The target is a phage ABA sandwich domain-containing protein, or possibly one domain of it. The site lies mainly across its β-strands, where hydrophobic side chains sit among acidic ones.

Target sequence: MKKYIGFKIIEAEPMSVAEYNDKVRPLVYSGDCQEGYKVVYPDGYVSWSPKEVFEKAYMQIGDNNTVTQEMVDNFITAFDVDTIGQKTTIVGARLVNGFEIYEFSSCVDPANYDEALGAEICKKRIKDKVWYLLGFLLQTAKEGIKS

Starting minibinder: SNEGFYKALKAVEEAYGSGFEEPNEDIRDFLKEAFPELSDEEVDLFLNLLRKIARESRGMTPEDIFLKSLLEVKKAVKKKKQ

This is the structural model for those sequences.
């Protein structure tokens, strides 16, 4: 079988499996997790998802289907900062999905070198790239691969 | 130096398509400058690290591969001093 990828925007609210069974419809669910989400798909199909499954697959987006600064900041799990040579700052960032972004900044004169300043320059560039990537992802989820 | 760094970066970009098979003096010169504590053998192992990172990367540019490799070398050097 051939492989495909696709993206979609769904609506969801926190709901226990017991609350879902009572308010929506009974499920056959044999897992251990009682917490989860009621999920409404673009075609109107309604399902329930365990918390761990849902939170691995979906992230909250801004009102009116927007990218927010909070989304960008929360998509980065860690920064790794170091100095290479006498005047170059390198910053690596790990994203929540395991993807990595690297940036560097060098000063003109080593006597003026400031790792913290170089790191802030690099972190801003990384956040701009994350913003760009999330904007692309959101556009694809709104419009499909081909609009 | 900035000149050494950019020469090494250019060498990585040019070698990326060939799988880093040939020794490159610009990469070696920069590593010796940035990490004077590395032996010649440890500098040679850097090429194996570049190959490994390049094979494992998804969507990483040669620049990203180089920068990641430098951070990993720096971490290894710090552990050696401890």
């Amino acid at each position: 079988m051939k492989k495909y990828i696709g993206f979609k925007i769904i609506e969801a609210e926190p709901m226990s499996v017991a609350e879902y069974n009572d308010k929506v419809r009974p499920l056959v669910y044999s897992g251990d997790c009682q917490e989860g989400y009621k999920v409404v798909y673009p075609d109107g199909y309604v399902s329930w998802s365990p918390k761990e499954v849902f939170e691995k697959a979906y992230m909250q987006i801004g009102d009116n289907n927007t990218v927010t600064q909070e989304m960008v900041d929360n998509f980065i799990t860690a920064f790794d900062v170091d100095t290479i040579g006498q005047k170059t700052t390198i910053v690596g960032a790990r994203l929540v999905n395991g993807f990595e972004i690297y940036e560097f900044s060098s000063c003109v004169d080593p006597a003026n070198y400031d790792e913290a300043l170089g790191a802030e320059i690099c972190k801003k560039r990384i956040k701009d790239k994350v913003w760009y990537l999330l904007g692309f992802l959101l556009q694809t989820a709104k419009e499909g691969i081909k609009s | 130096s900035n000149e050494g760094f950019y020469k090494a970066l250019k060498a990585v970009e040019e070698a990326y398509g060939s799988g880093f098979e040939e020794p490159n003096e610009d990469i070696r010169d920069f590593l010796k400058e940035a990490f004077p504590e590395l032996s010649d053998e440890e500098v040679d192992l850097f090429l194996n690290l570049l190959r490994k990172i390049a094979r494992e990367s998804r969507g990483m540019t040669p620049e990203d591969i180089f920068l990641k490799s430098l951070l990993e070398v720096k971490k290894a050097v710090k552990k050696k001093k401890q």

Every structure and outcome here comes from computation, and none from measurement. The binder's fourth helix lies across target I84, I90, Y102 and F104, with its first helix alongside F104. Each variant makes replacements in the baseline, the best binder so far.

Binder L67, in the fourth helix, rests against target I90, Y102, E103 and F104. Does L67T compromise binding? Yes, predicted binding weakens. Threonine reaches only target I90 and Y102, so it is probably too small or polar to cover this patch.

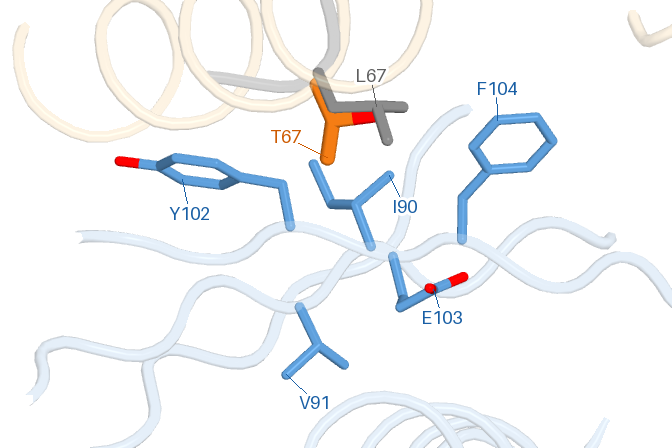
L67T beside target I90, Y102, E103 and F104, with the old side chain gray, the new one orange and target residues blue. Only one of the repeated predictions is pictured each time, with dashes for its possible hydrogen bonds; the text goes by what most predictions agree on, which may be fewer bonds.

Binder M60, in a loop, touches target Y102, while L71, in the fourth helix, meets target I90 and Y102. What should we expect from M60L with L71F? The pair is expected to diminish binding. The new ring spreads to target D80, D82, V91 and G92, but L60 only grazes target E100, and binder F30, L70 and K75 lose contacts. Those losses may outweigh the broader packing.

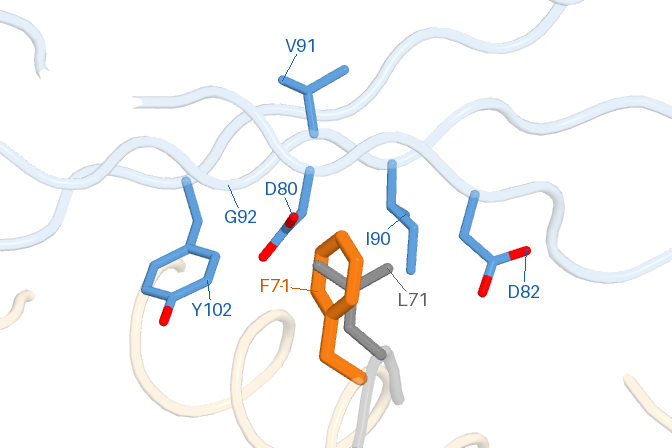
L71F among target D80, D82, I90, V91, G92 and Y102.

Next to L71, binder L70 covers target I84 and I90. Would L70I with L71V leave binding unaffected? No, modelled binding drops. I70 keeps only target I84, V71 keeps only target I90, and the salt bridges from binder K75 and K78 disappear. These β-branched side chains seem to lack leucine's reach.

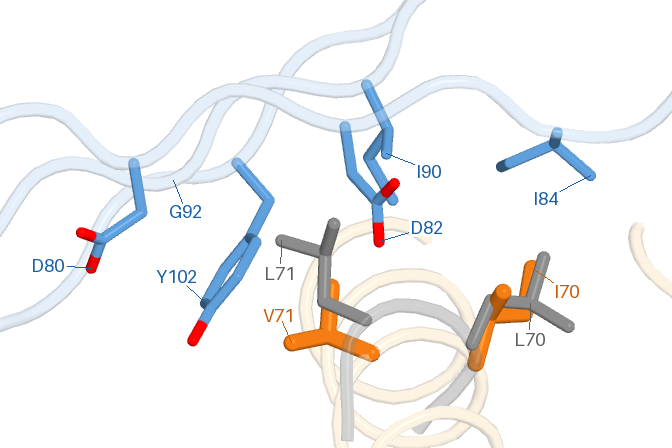
L70I and L71V near target I84, I90 and Y102.

On the same helix, K68 pairs with target E100 and leans on target Y102, while K75 pairs with target D80. Does K68Y with K75R make the binder less effective? Yes, far less in the prediction, and no reliable bound arrangement emerges. Since arginine preserves charge, the lost positive charge at 68 is the likelier cause, though neither replacement is tested alone.

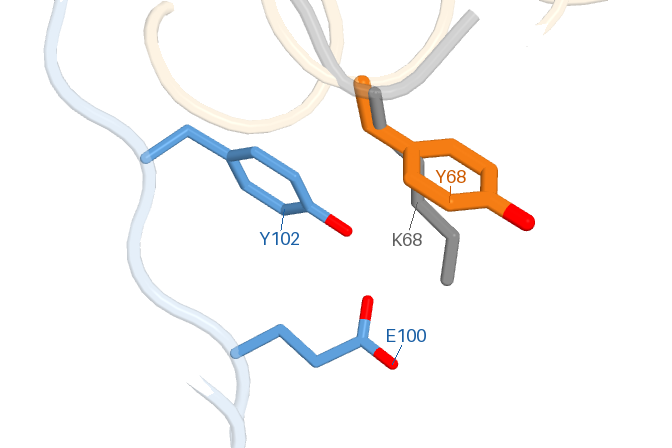
K68Y beside target E100 and Y102.

Take that K68 salt bridge again, along with L71 over target I90 and Y102. Is binding compromised by K68E with L71W? Yes, severely, according to the prediction. The binder cannot be placed with confidence. Glutamate may repel target E100, and tryptophan may be too bulky.

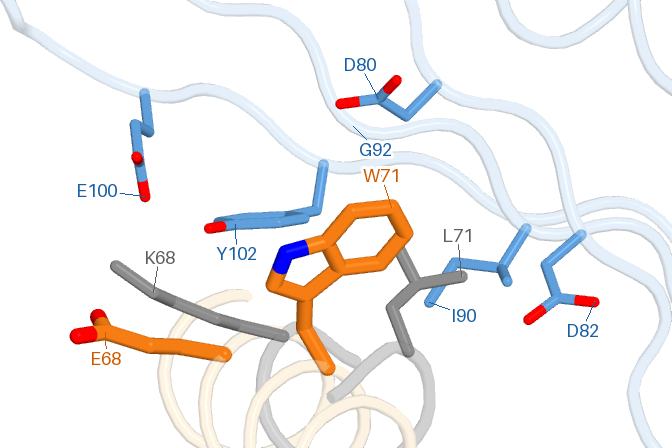
K68E and L71W near target I90, E100 and Y102.

Binder A8, in the first helix, has no lasting contact with the target. What is the expected effect of A8G? It is expected to reduce binding. Glycine makes no contact either, but binder F30 and E63 slip off target I84 and F104, respectively. A more flexible helix might support the binding face less well.

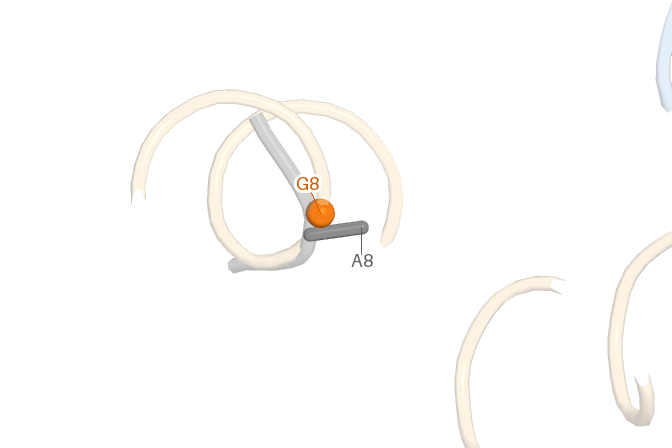
A8G, with no target residue close enough to draw.

Binder N2, in the opening loop, touches target K87, and L67 sits amid target I90, Y102, E103 and F104. Is it true that N2Y with L67H changes nothing? No, predicted binding falls sharply, leaving no dependable model of the complex. A polar histidine may suit this patch poorly, as threonine seems to, but N2Y could also contribute.

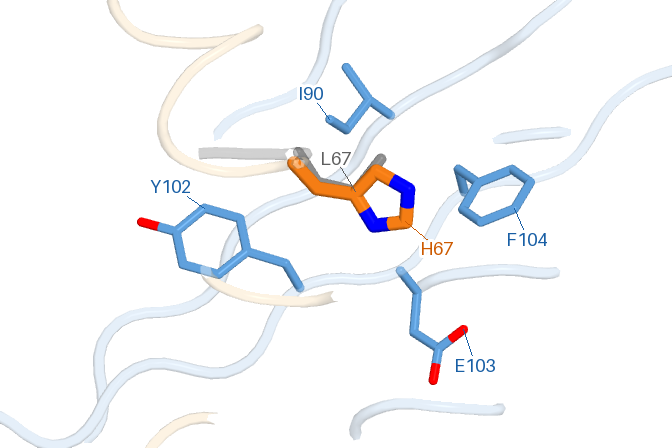
L67H beside target I90, Y102, E103 and F104.

In the first helix, binder F5 lies against target F104. Does F5W render the binder less effective? Yes, it is predicted to bind less well. Tryptophan still meets target F104, but binder F30, E63 and L70 lose contacts, suggesting that the larger ring shifts the binder's seating.

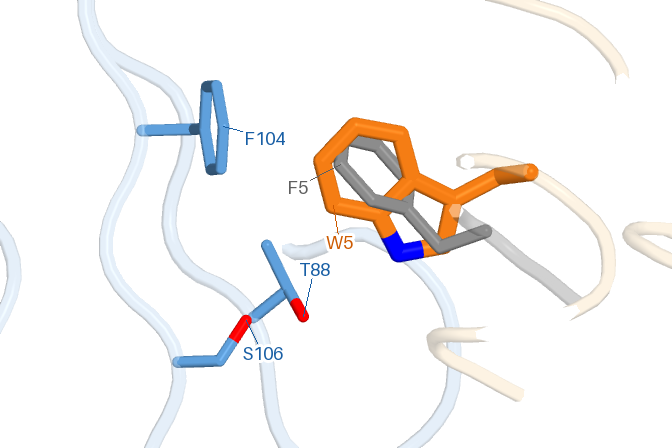
F5W near target T88, F104 and S106.

Neighbouring Y6 also touches target F104, and K75 bridges to target D80. Does Y6T with K75T compromise binding? Yes, computed binding suffers. Neither threonine holds a contact, and binder N2, F30 and E63 lose their packing, although binder F35 picks up target G85. Losing the ring, the charge or both may be responsible.

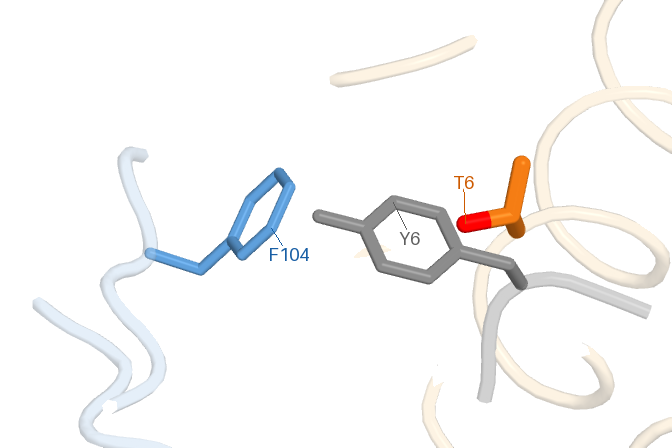
Y6T beside target F104.

Binder D64, in the fourth helix, just brushes target Y102, which L71 covers together with target I90. What do we expect of D64F with L71N? Binding is expected to diminish greatly, and the binder's placement becomes uncertain. Asparagine plausibly fits poorly against this hydrophobic surface, but its effect cannot be separated from that of D64F.

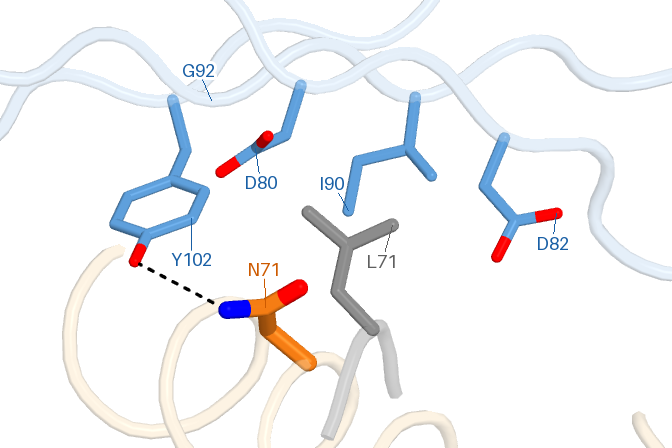
L71N near target D80, D82, I90 and Y102.

Binder N2 meets target K87, Y6 meets target F104, and loop residue R58 skims target F99. Would N2L, Y6F and R58V leave binding as it is? No, predicted binding drops steeply. F6 and V58 behave much like their predecessors, but L2 disengages, and binder F30 and L70 leave target I84. These losses may matter, though no single replacement can be blamed.

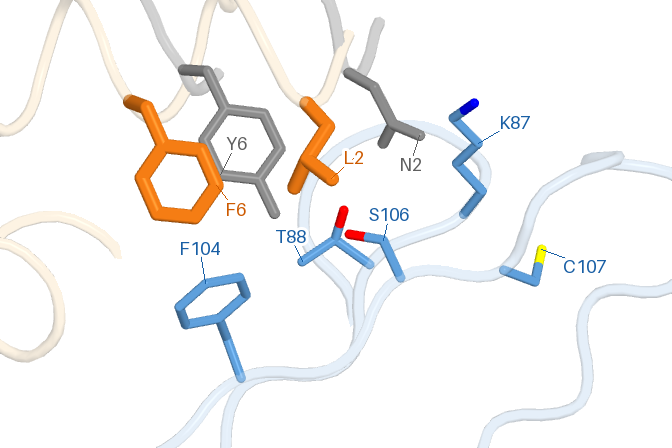
N2L and Y6F near target K87, T88, F104 and S106.

Binder K74, in the fourth helix, forms a salt bridge to target D82, hydrogen-bonds to the target's T83 backbone and touches its I84. N2 meets target K87, and L70 target I84 and I90. Do N2R, L70M and K74N make the binder less effective? Yes, much less, as modelled. N74 hydrogen-bonds to target D82 and T83 but cannot form the salt bridge, M70 keeps only target I84, and R2 finds no partner. The missing charge pair is one plausible contributor.

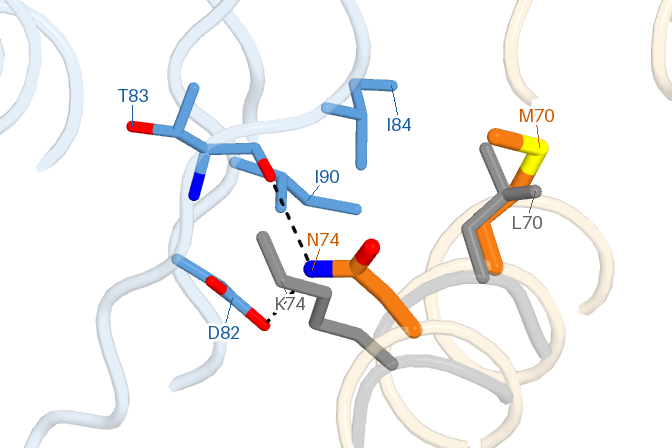
K74N and L70M beside target D82, T83, I84 and I90.

Binder E3, in the first helix, has no regular partner, while M60 touches target Y102 and L71 target I90 and Y102. Do E3R, M60L and L71F compromise binding? They don't; predicted binding strengthens, and all three enter the baseline. F71 spans target D80, V81, I90, V91, G92 and Y102, while L60 grazes target E100. Binder N2 gains a hydrogen bond to target S106, and D64 another to the backbone of target Y102. Because M60L with L71F fares worse without it, E3R makes the difference. Arginine holds no contact itself, so it may act through longer-range attraction to the acidic site.

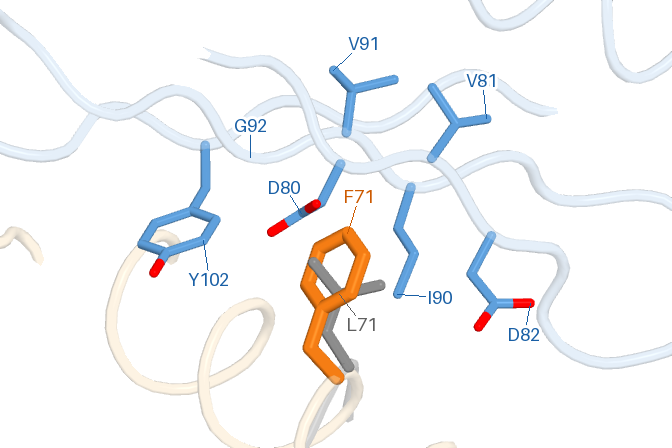
L71F among target D80, V81, I90, V91, G92 and Y102.

Binder G19 in a loop, E25 in the second helix and N48 in the third all lack stable target contacts. What is expected from G19D, E25D and N48D? Binding is expected to weaken. The contacts are unchanged and offer no explanation, though extra negative charge may be unwelcome near an acidic site.

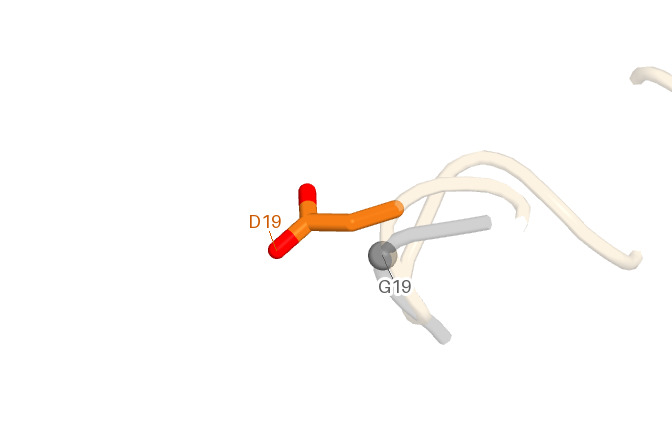
G19D, with no target residue in drawing range.

Binder E63, in the fourth helix, touches target F104 and sits near the like charge of target E103, whereas loop residue E22 engages nothing. Would E22I with E63K leave binding unaffected? No, computed binding falls. K63 forms a salt bridge to target E103 and binder F35 reaches target I84, but binder N2, F30 and L67 lose their packing against target K87, I84 and I90, respectively. That may cost more than the bridge returns.

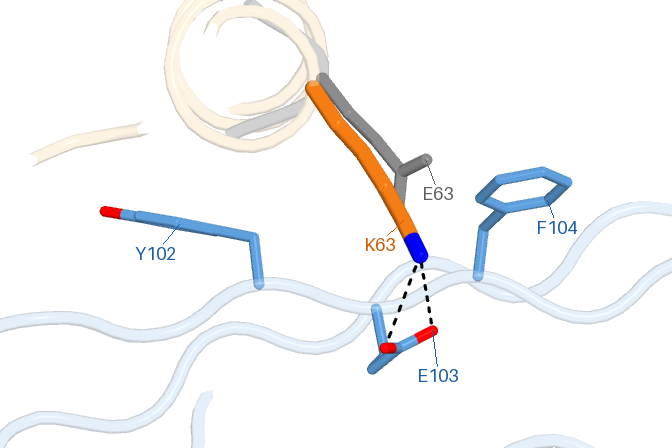
E63K beside target Y102, E103 and F104.

Like E22, binder D29 in the second helix and L45 in the third have no persistent target partner. Do E22I, D29E and L45A render the binder less effective? No, it is predicted to be about equally effective, and the baseline stays. The new side chains do not engage the target either, which probably explains the tolerance.

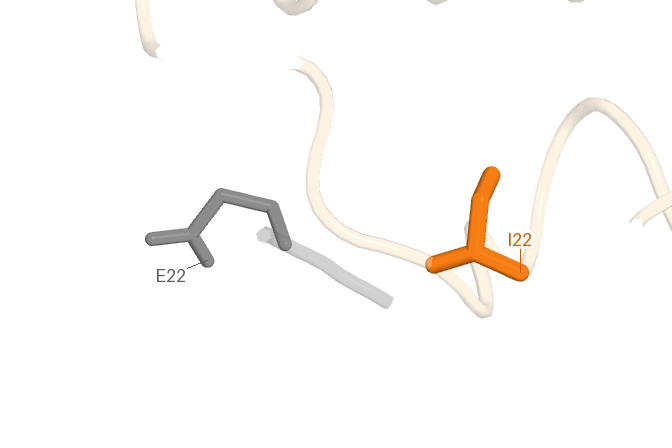
E22I, with the old binder laid onto the new pose and no target residue close enough to draw.

Return to binder E63, beside target E103 and F104, and add S69, which shares its helix but makes no target contact. Does E63K with S69F compromise binding? No, modelled binding improves, and both replacements are carried forward. K63 pairs with target E103 and retains target F104, despite the nearby positive charge of target K129, and binder L60 settles against target F99. F69 stays off the target. It may steady the binder so that the salt bridge pays off, but neither replacement is tested alone.

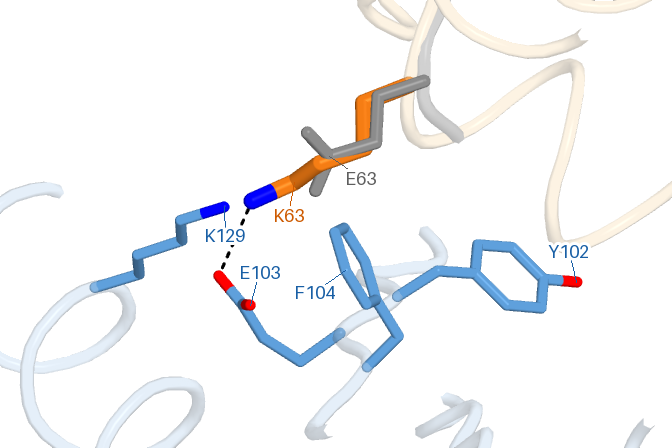
E63K near target Y102, E103, F104 and K129.

Neither binder Y16, in the first helix, nor loop residue P36 holds on to the target. What effect should Y16F with P36E have? They are expected to diminish binding greatly. Both positions remain uninvolved, yet binder N2 and F5 lose contacts around target K87 and T88, while binder N24 bonds to target T88 and S106 and D26 meets target I84. This suggests a changed fold or orientation.

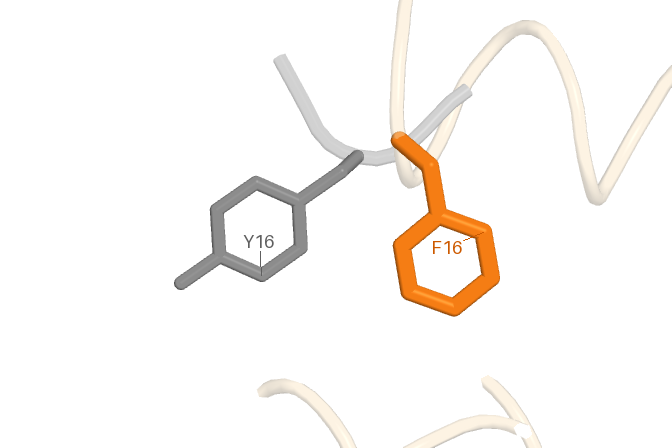
Y16F, with no target residue near enough to show.

Binder G4, in the first helix, also lacks a target partner. Is it true that G4K leaves binding unaffected? No, predicted binding rises, and G4K joins the baseline. The lysine makes no lasting contact, though binder K63 now also nestles against target E103. Removing glycine may firm up the helix, and the positive charge may complement the site.

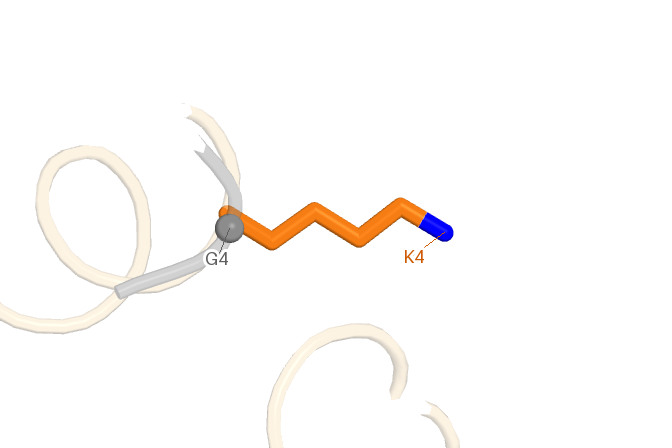
G4K, with no target residue close enough to draw.

The best design overall carries E3R, G4K, M60L, E63K, S69F and L71F. It is predicted to bind far better than the start, with a confidently modelled interface.

Final sequence: SNRKFYKALKAVEEAYGSGFEEPNEDIRDFLKEAFPELSDEEVDLFLNLLRKIARESRGLTPKDIFLKFLFEVKKAVKKKKQ

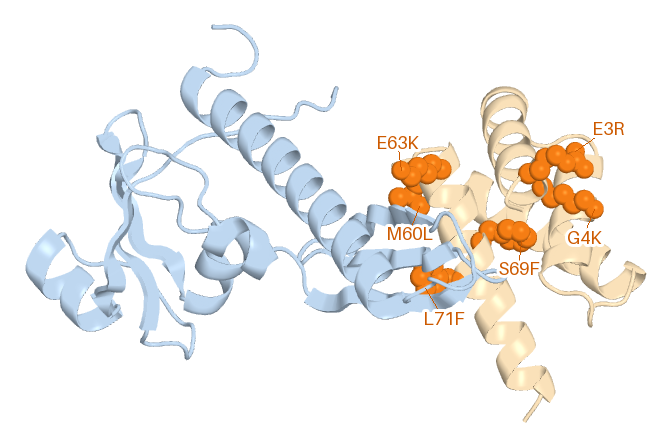
The whole final complex, with the target pale blue, the binder pale orange and side chains that differ from the start as orange spheres.

So what does this target want? The predictions favor a helix with substantial hydrophobic side chains along the strands: binder L67 over target Y102 and F104, L70 over target I84, and F71 over target I90 and Y102, although that phenylalanine comes out ahead only alongside R3. Around them, they favor lysines facing acids: binder K68 with target E100, K74 and K78 with target D82, and, when accompanied by F69, K63 with target E103. Binder F5 and Y6 supply rings against target F104, while N2 and D64 supply hydrogen bonds. Positive residues at binder positions 3 and 4 are favored even without direct contact.

The predictions disfavor variants with small or polar residues at binder positions 67 and 71, lost interface lysines, tryptophan at 5, glycine at 8 or added negative charge. Many of those warnings rest on combined replacements, so they apply most firmly to the combinations tried.